Tuning a minibinder against a DUF2653 protein from Bacillales

This site on a DUF2653 domain-containing protein from Bacillales poses a problem of mixed chemistry. A helix rich in small side chains lies between an acidic loop and a patch of basic and aromatic residues. The 93-residue minibinder must meet all of them with three strands and a loop.

Target sequence: MAQIINEQDIINAICLSQAYYKNIRPEDVLVELTYDDDAGFGAEVDVKGQIEMLNTAAMIGALRVWIKDVLHGDPFSTGIELVLEDEQGIIAILS

Starting binder: QPPKLIDYLGKEFSEEDFEELDEDDYDHIIGFSSNFEITKDNVYVIFNFFLIDDDGGIKLLDAEEIKISKDKVTIEIINKYLREFFEKVKKLQ

Modelled complex:
Amino acid sequence: MAQIINEQDIINAICLSQAYYKNIRPEDVLVELTYDDDAGFGAEVDVKGQIEMLNTAAMIGALRVWIKDVLHGDPFSTGIELVLEDEQGIIAILS
Amino acid sequence: QPPKLIDYLGKEFSEEDFEELDEDDYDHIIGFSSNFEITKDNVYVIFNFFLIDDDGGIKLLDAEEIKISKDKVTIEIINKYLREFFEKVKKLQ
Repeated sequence: MAQIINEQDIINAICLSQAYYKNIRPEDVLVELTYDDDAGFGAEVDVKGQIEMLNTAAMIGALRVWIKDVLHGDPFSTGIELVLEDEQGIIAILS
Repeated sequence: QPPKLIDYLGKEFSEEDFEELDEDDYDHIIGFSSNFEITKDNVYVIFNFFLIDDDGGIKLLDAEEIKISKDKVTIEIINKYLREFFEKVKKLQ
């Protein structure tokens, strides 16, 4: 079964994750998703002007919480594939 | 499922190939997931550890990523890092 998490919802998942760990509001977290041929997928996180780079592992971790909390799916058995699409940007394909 | 390591290890990779995590060593139920990301020259092995509460809710405890050259990736190396990260997660309790 294929389901897609679009770019905005990947950003939302990261915002919720960062807000939880930093004890701040999700609206205070600005996220831009990134892709690099050598490093793979990641995210630039800006909190009140302080910029941090998240690697793919941090993105996937945030997405597994999103799968459980928002999508009500199984965070451990659901496969996640990050892909870069021409029109849709960075998306996650669930399987 | 994430991309499989079989293209680089020459065998089907399964959860039985991961070193078994010893639940007796910690106070809470720890959830675990793995993923792989394959780039031009490297395999990135991704480990995520979660705290699972009585209601089935989860919180991400730790997200670890290891960069391993495609020429050097082995099950032994992956399990070495899995053990190291699991020991780290136990100390977060």

The structures and binding effects described here are computational predictions, and only experiments could confirm them. Each step makes swaps in the binder and is compared with the parent sequence, meaning the best design so far. Swaps come in pairs, so their separate effects are usually uncertain.

1. F32E with E64L ranks far worse than the parent sequence. Binder Phe32, in the first strand, only grazes target Phe76, and Glu64, in the third, only grazes target Ala57. The variant cannot be placed reliably, and such marginal contacts do not explain why.

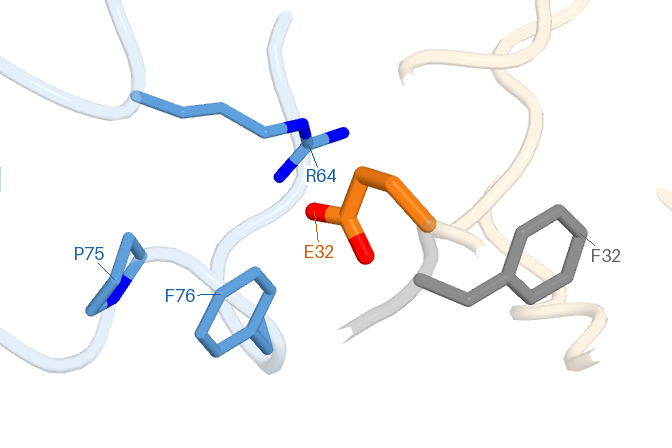
F32E near target Arg64, Pro75 and Phe76, with the old side chain gray, the new one orange and the target's residues blue. Throughout, dashed lines are the polar contacts of just the one model drawn; the text goes by what most predictions agree on, which may be fewer bonds.

2. E37I with E65Q underperforms in silico. In the first strand, Ile37 still touches target Thr56 but cannot make Glu37's hydrogen bonds to that residue and the Phe41 backbone. In the third, Gln65 preserves Glu65's bonds to the target backbone at Thr56 and Ala57. Suspicion therefore leans toward Ile37, although binder Leu60 also loses its backbone bond to target Tyr21.

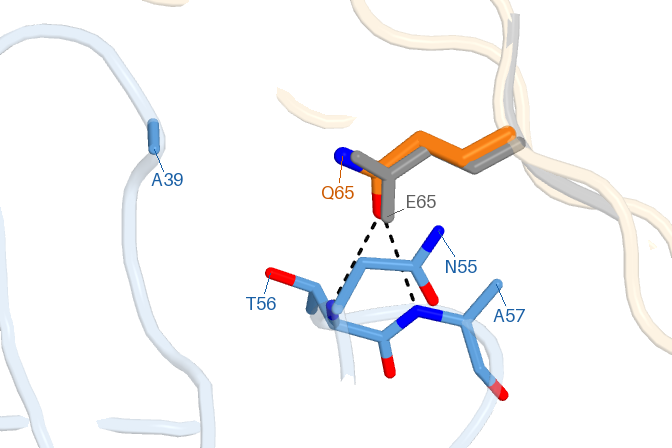
E65Q beside target Asn55, Thr56 and Ala57.

3. P2D with I46K is expected to reduce affinity sharply, and no dependable pose emerges. Binder Pro2 has no lasting target contact, whereas Ile46, in the second strand, rests against target Thr56 and Ala57. Burying a charged lysine there is the likelier problem.

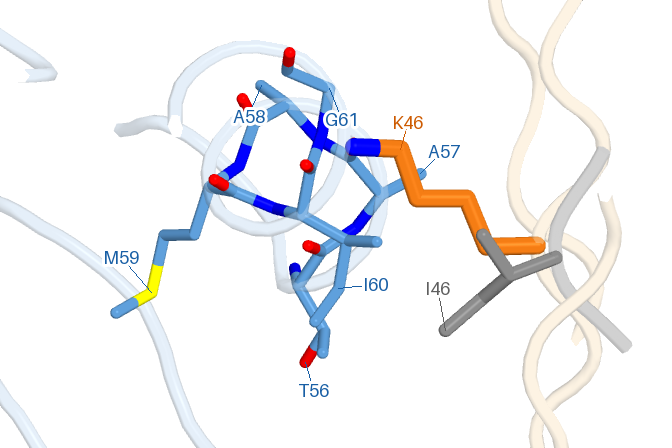
I46K laid onto the parent's pose, with target Thr56, Ala57 and Ile60.

4. T39Y with K40N, both in the binder's loop, ranks worse. Tyr39 reaches target Tyr35, Gly40 and Phe41 but gives up threonine's hydrogen bond to the Asp38 backbone. Asn40 loses the backbone pairing with target Asp37, and binder Glu37 loses its hydrogen bonds. Added aromatic contact apparently cannot replace this polar fit.

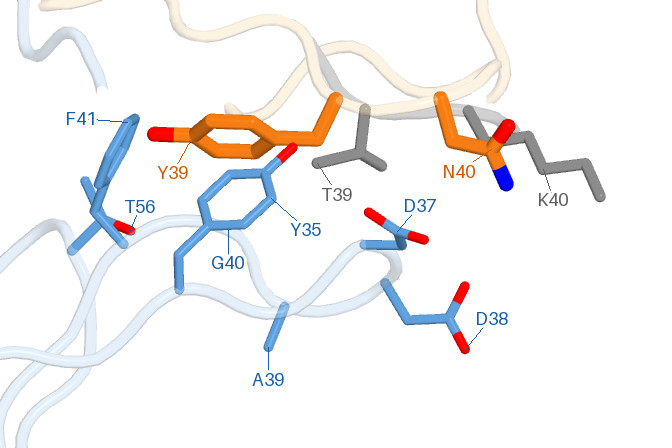
T39Y and K40N beside target Tyr35, Asp37, Asp38 and Phe41.

5. F32N with Y44V underperforms in silico. Asn32 remains at the fringe of target Phe76. In the second strand, Tyr44 bonds to the backbone of target Asp38 and leans on Ala39, while the short Val44 reaches neither, a plausible cost. Binder Glu37 again loses its hydrogen bonds.

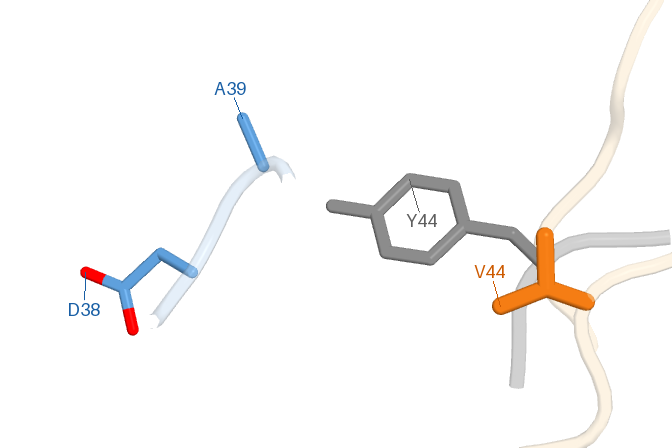
Y44V near target Asp38 and Ala39.

6. L60Q with A63G ranks much worse and leaves the binder's placement uncertain. In the parent's third strand, Leu60 fits against target Tyr21 and Gly61, and Ala63 against Ala57. Glutamine brings polarity to a nonpolar contact, while glycine removes a methyl group and may loosen the strand. Either could be responsible.

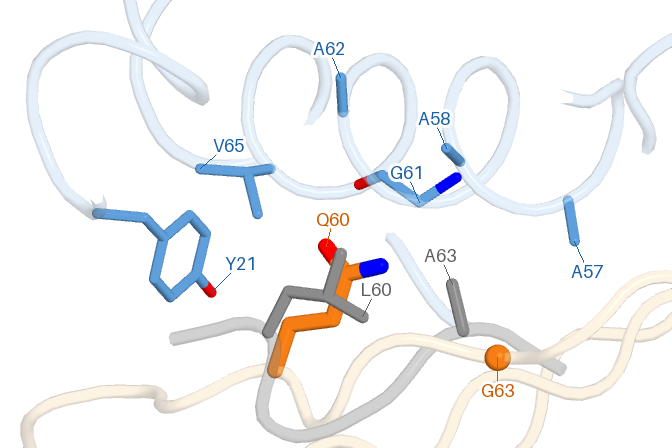
L60Q and A63G laid onto the parent's pose, with target Tyr21, Ala57 and Gly61.

7. Y44F with F50Y is expected to reduce affinity. Phe44 keeps contact with target Ala39 but lacks the hydroxyl to bond to Asp38. Tyr50, in the second strand, keeps target Arg64 and Phe76 and adds Val65, possibly a poor neighbor for a hydroxyl. Binder Gly56 also loses its backbone bond to target Lys68.

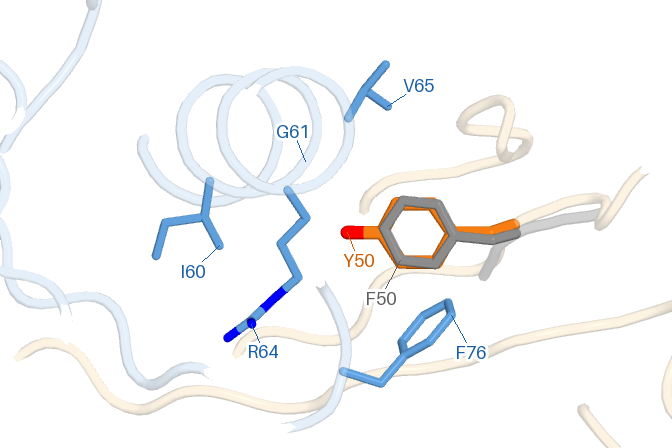
F50Y among target Arg64, Val65 and Phe76.

8. E37D with L60K underperforms badly in silico, with no trustworthy pose. Aspartate may be too short for Glu37's bonds to target Thr56 and Phe41. Lysine puts a charge where Leu60 meets target Tyr21 and Gly61, which, alongside step 6, hints that this position prefers a hydrocarbon.

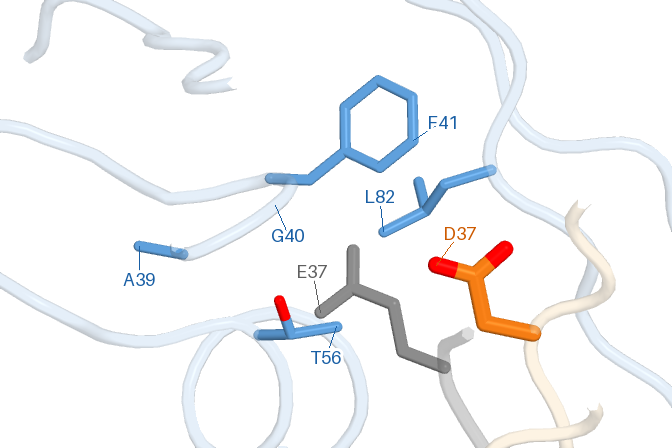
E37D near target Gly40, Phe41 and Thr56.

9. F32I with E64L ranks worse. Both new residues only skim the target, at Phe76 and Ala57 respectively. Binder Asn42 gains a hydrogen bond to target Asp38, while Glu37 loses its own. Step 1 shares E64L, so its larger setback suggests that position 32 tolerates glutamate less well than isoleucine in this background.

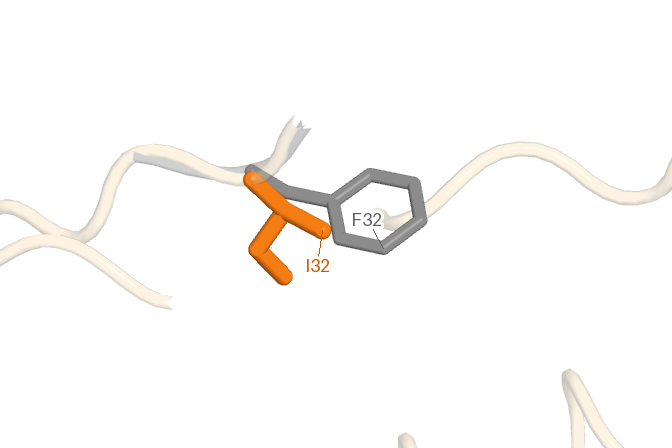
F32I, with no target residue close enough to be drawn.

10. I46M with F50L is expected to reduce affinity greatly, and the pose becomes unreliable. Both swaps keep the second strand hydrophobic, so shape may matter. Methionine replaces a branched side chain against target Thr56 and Ala57, and leucine removes the flat ring against target Arg64 and Phe76.

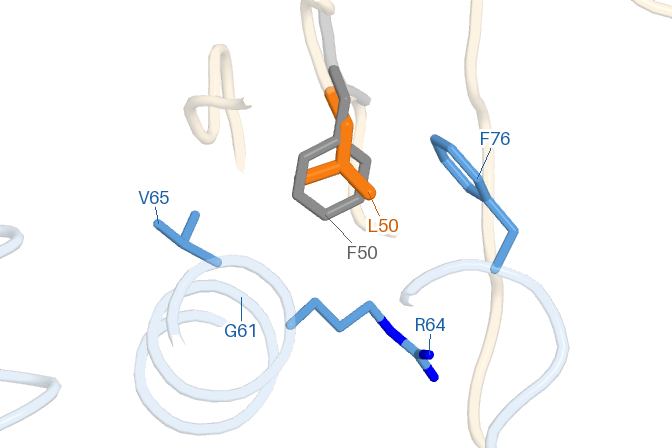
F50L near target Gly61, Arg64, Val65 and Phe76.

11. K40G with E65D ranks far worse. Gly40 no longer pairs with the backbone of target Asp37, perhaps because the loop is more flexible. The shorter Asp65 bonds to target Asn55 and touches Ala57, but gives up the backbone bonds at Thr56 and Ala57. Binder Glu37's hydrogen bonds also disappear.

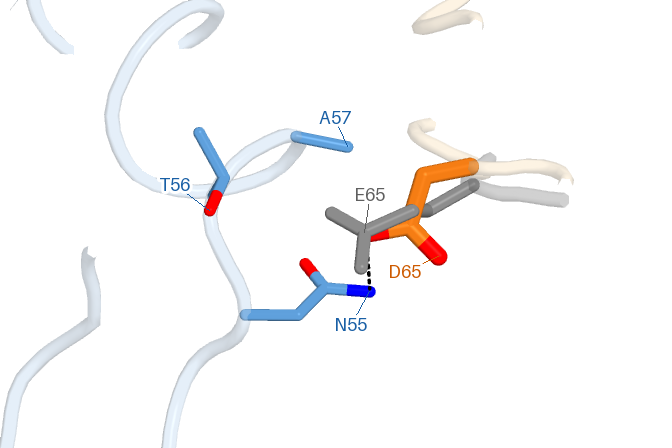
E65D beside target Asn55, Thr56 and Ala57.

12. D41N with E65N outperforms the parent sequence in silico. In the binder's loop, Asp41 sits near the like charge of target Asp38, whereas neutral Asn41 hydrogen-bonds to it, and neighboring Asn42 gains a bond to its backbone. Asn65 retains the backbone bond to target Ala57. Relief of repulsion is a plausible cause. Binder Glu37 loses its hydrogen bonds here too, so that loss alone cannot explain the earlier setbacks. Both swaps enter the parent sequence.

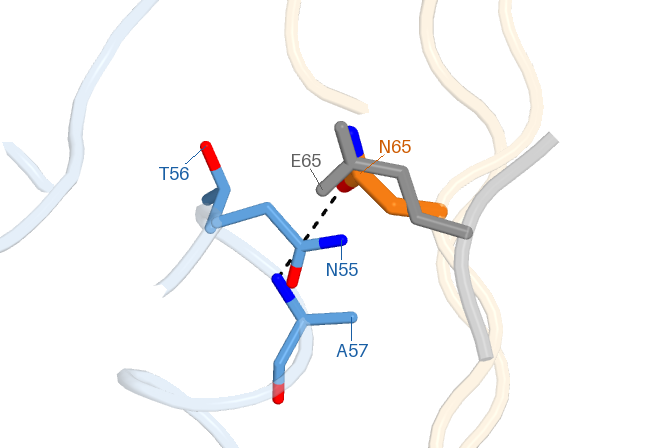
E65N beside target Asn55, Thr56 and Ala57.

13. Q1R with T39V ranks much worse. Binder position 1 stays clear of the target. Val39 resembles threonine in size and touches target Asp37 and Gly40, but has no hydroxyl for the Asp38 backbone. Binder Lys40 and Asn42 lose their bonds to that loop, and Asn35 its bond to target Arg64. Thr39 may help hold the wider network in place.

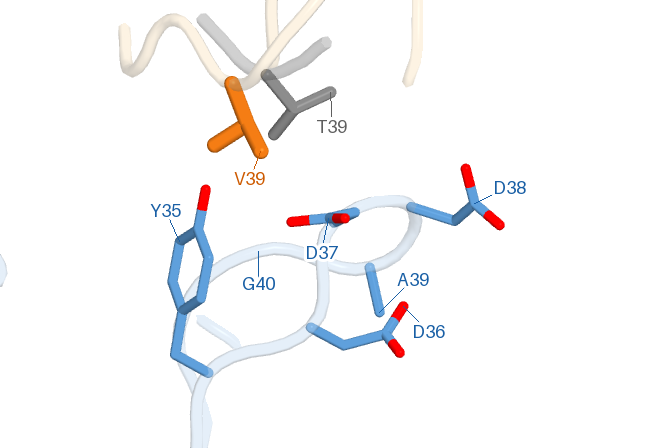
T39V beside target Asp37, Asp38 and Gly40.

14. N35V with A63V underperforms heavily in silico and yields no convincing placement. Valine cannot reproduce the hydrogen bonds from Asn35, in the first strand, to target Arg64 and the Ile80 backbone. At binder position 63, it may crowd target Ala57.

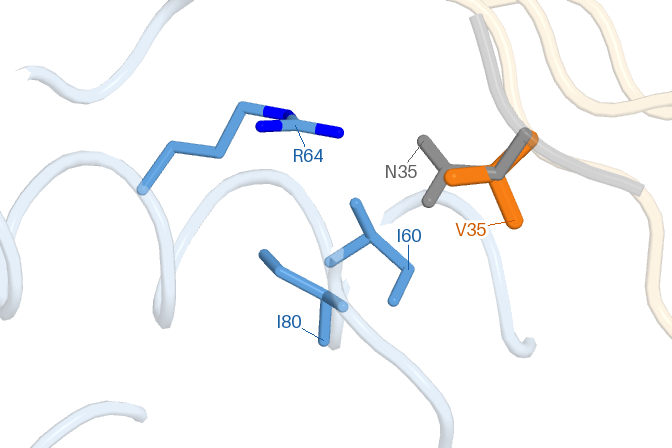
N35V near target Ile60, Arg64 and Ile80.

15. N35D with N65Q is expected to enhance affinity. Asp35 gives up the bond to target Ile80 but forms a salt bridge with Arg64 and touches Ile60. Gln65 keeps asparagine's contacts with target Asn55 and Ala57. Binder Phe50 and Ala63 gain contact with target Val65 and Ala58, respectively. The new charge pair is the most evident explanation, though it is not tested alone. Both swaps are carried forward.

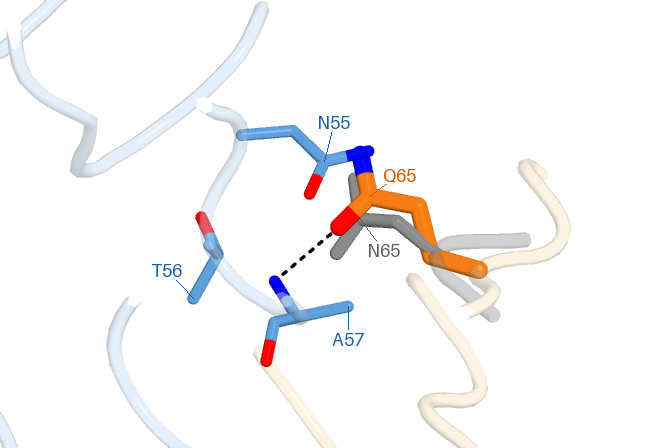
N65Q beside target Asn55, Thr56 and Ala57.

16. S33T with F50W ranks worse than this new parent. In the first strand, Thr33 touches target Arg64 and Phe76 but loses serine's hydrogen bond to the arginine. The bulkier Trp50 meets the same residues as Phe50. Binder Glu37 regains its hydrogen bonds, but Asn48 loses its bond to the backbone of target Ala57 and Ala63 leaves target Ala58, suggesting a shifted fit.

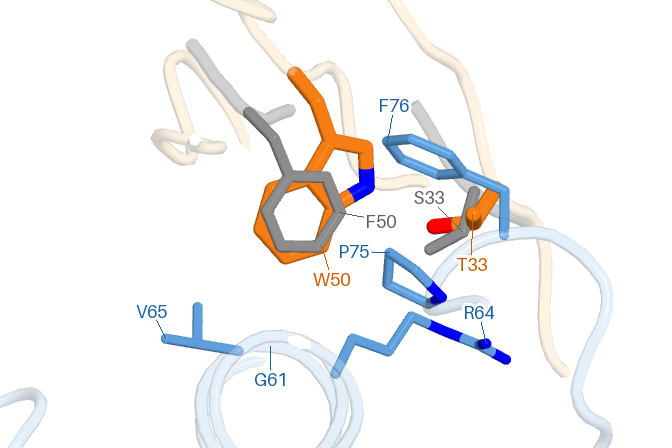
F50W and S33T near target Arg64, Val65 and Phe76.

17. F32P with I58M underperforms in silico. In the third strand, Met58 keeps isoleucine's contacts with target Val65, Lys68 and Pro75 and adds Arg64 and Phe76. Pro32 remains peripheral, but its neighbor Ser33 loses hold of target Arg64. Proline may distort the strand, or methionine may disturb the arginine.

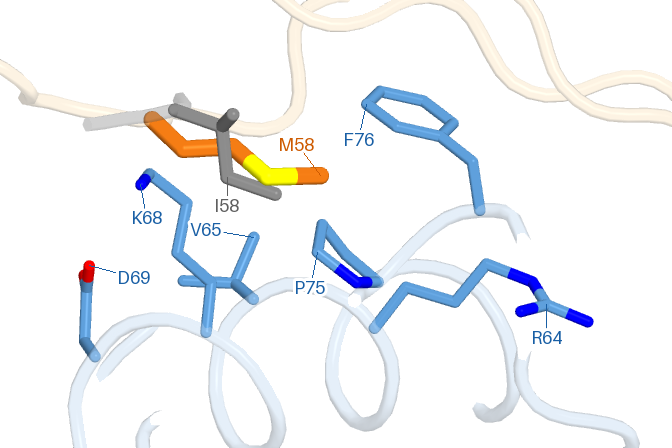
I58M among target Arg64, Val65, Lys68, Pro75 and Phe76.

The best design is the one from step 15, carrying N35D, D41N and E65Q relative to the start. It ranks far better than the starting binder, and its interface is predicted with confidence.

Final binder: QPPKLIDYLGKEFSEEDFEELDEDDYDHIIGFSSDFEITKNNVYVIFNFFLIDDDGGIKLLDAEQIKISKDKVTIEIINKYLREFFEKVKKLQ

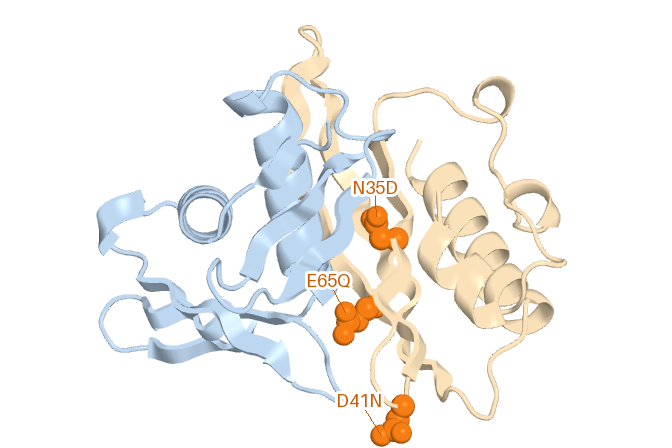
The final complex, with the target pale blue, the binder pale orange and the side chains that differ from the start as orange spheres.

At the target's acidic loop, the predictions favor hydrogen bonding without added negative charge. Binder Thr39, Asn41, Asn42 and Tyr44 engage target Asp38, while the Lys40 backbone pairs with Asp37. At target Arg64, they favor an acid at binder position 35 and a small hydroxyl at 33. Binder position 65 suits a neutral amide that bonds to the backbone of target Ala57.

Along the helix and toward target Phe76, the predictions favor the existing nonpolar shapes of binder Ile46, Phe50, Ile58, Leu60 and Ala63. Since every swap has a partner, the cautions are provisional: avoid charges at positions 46 and 60, resizing 50 or 63, removing the hydroxyls at 39 and 44, and introducing glycine at 40. Extra contact alone is a poor guide, as the modelled gains here come with better matching of charge.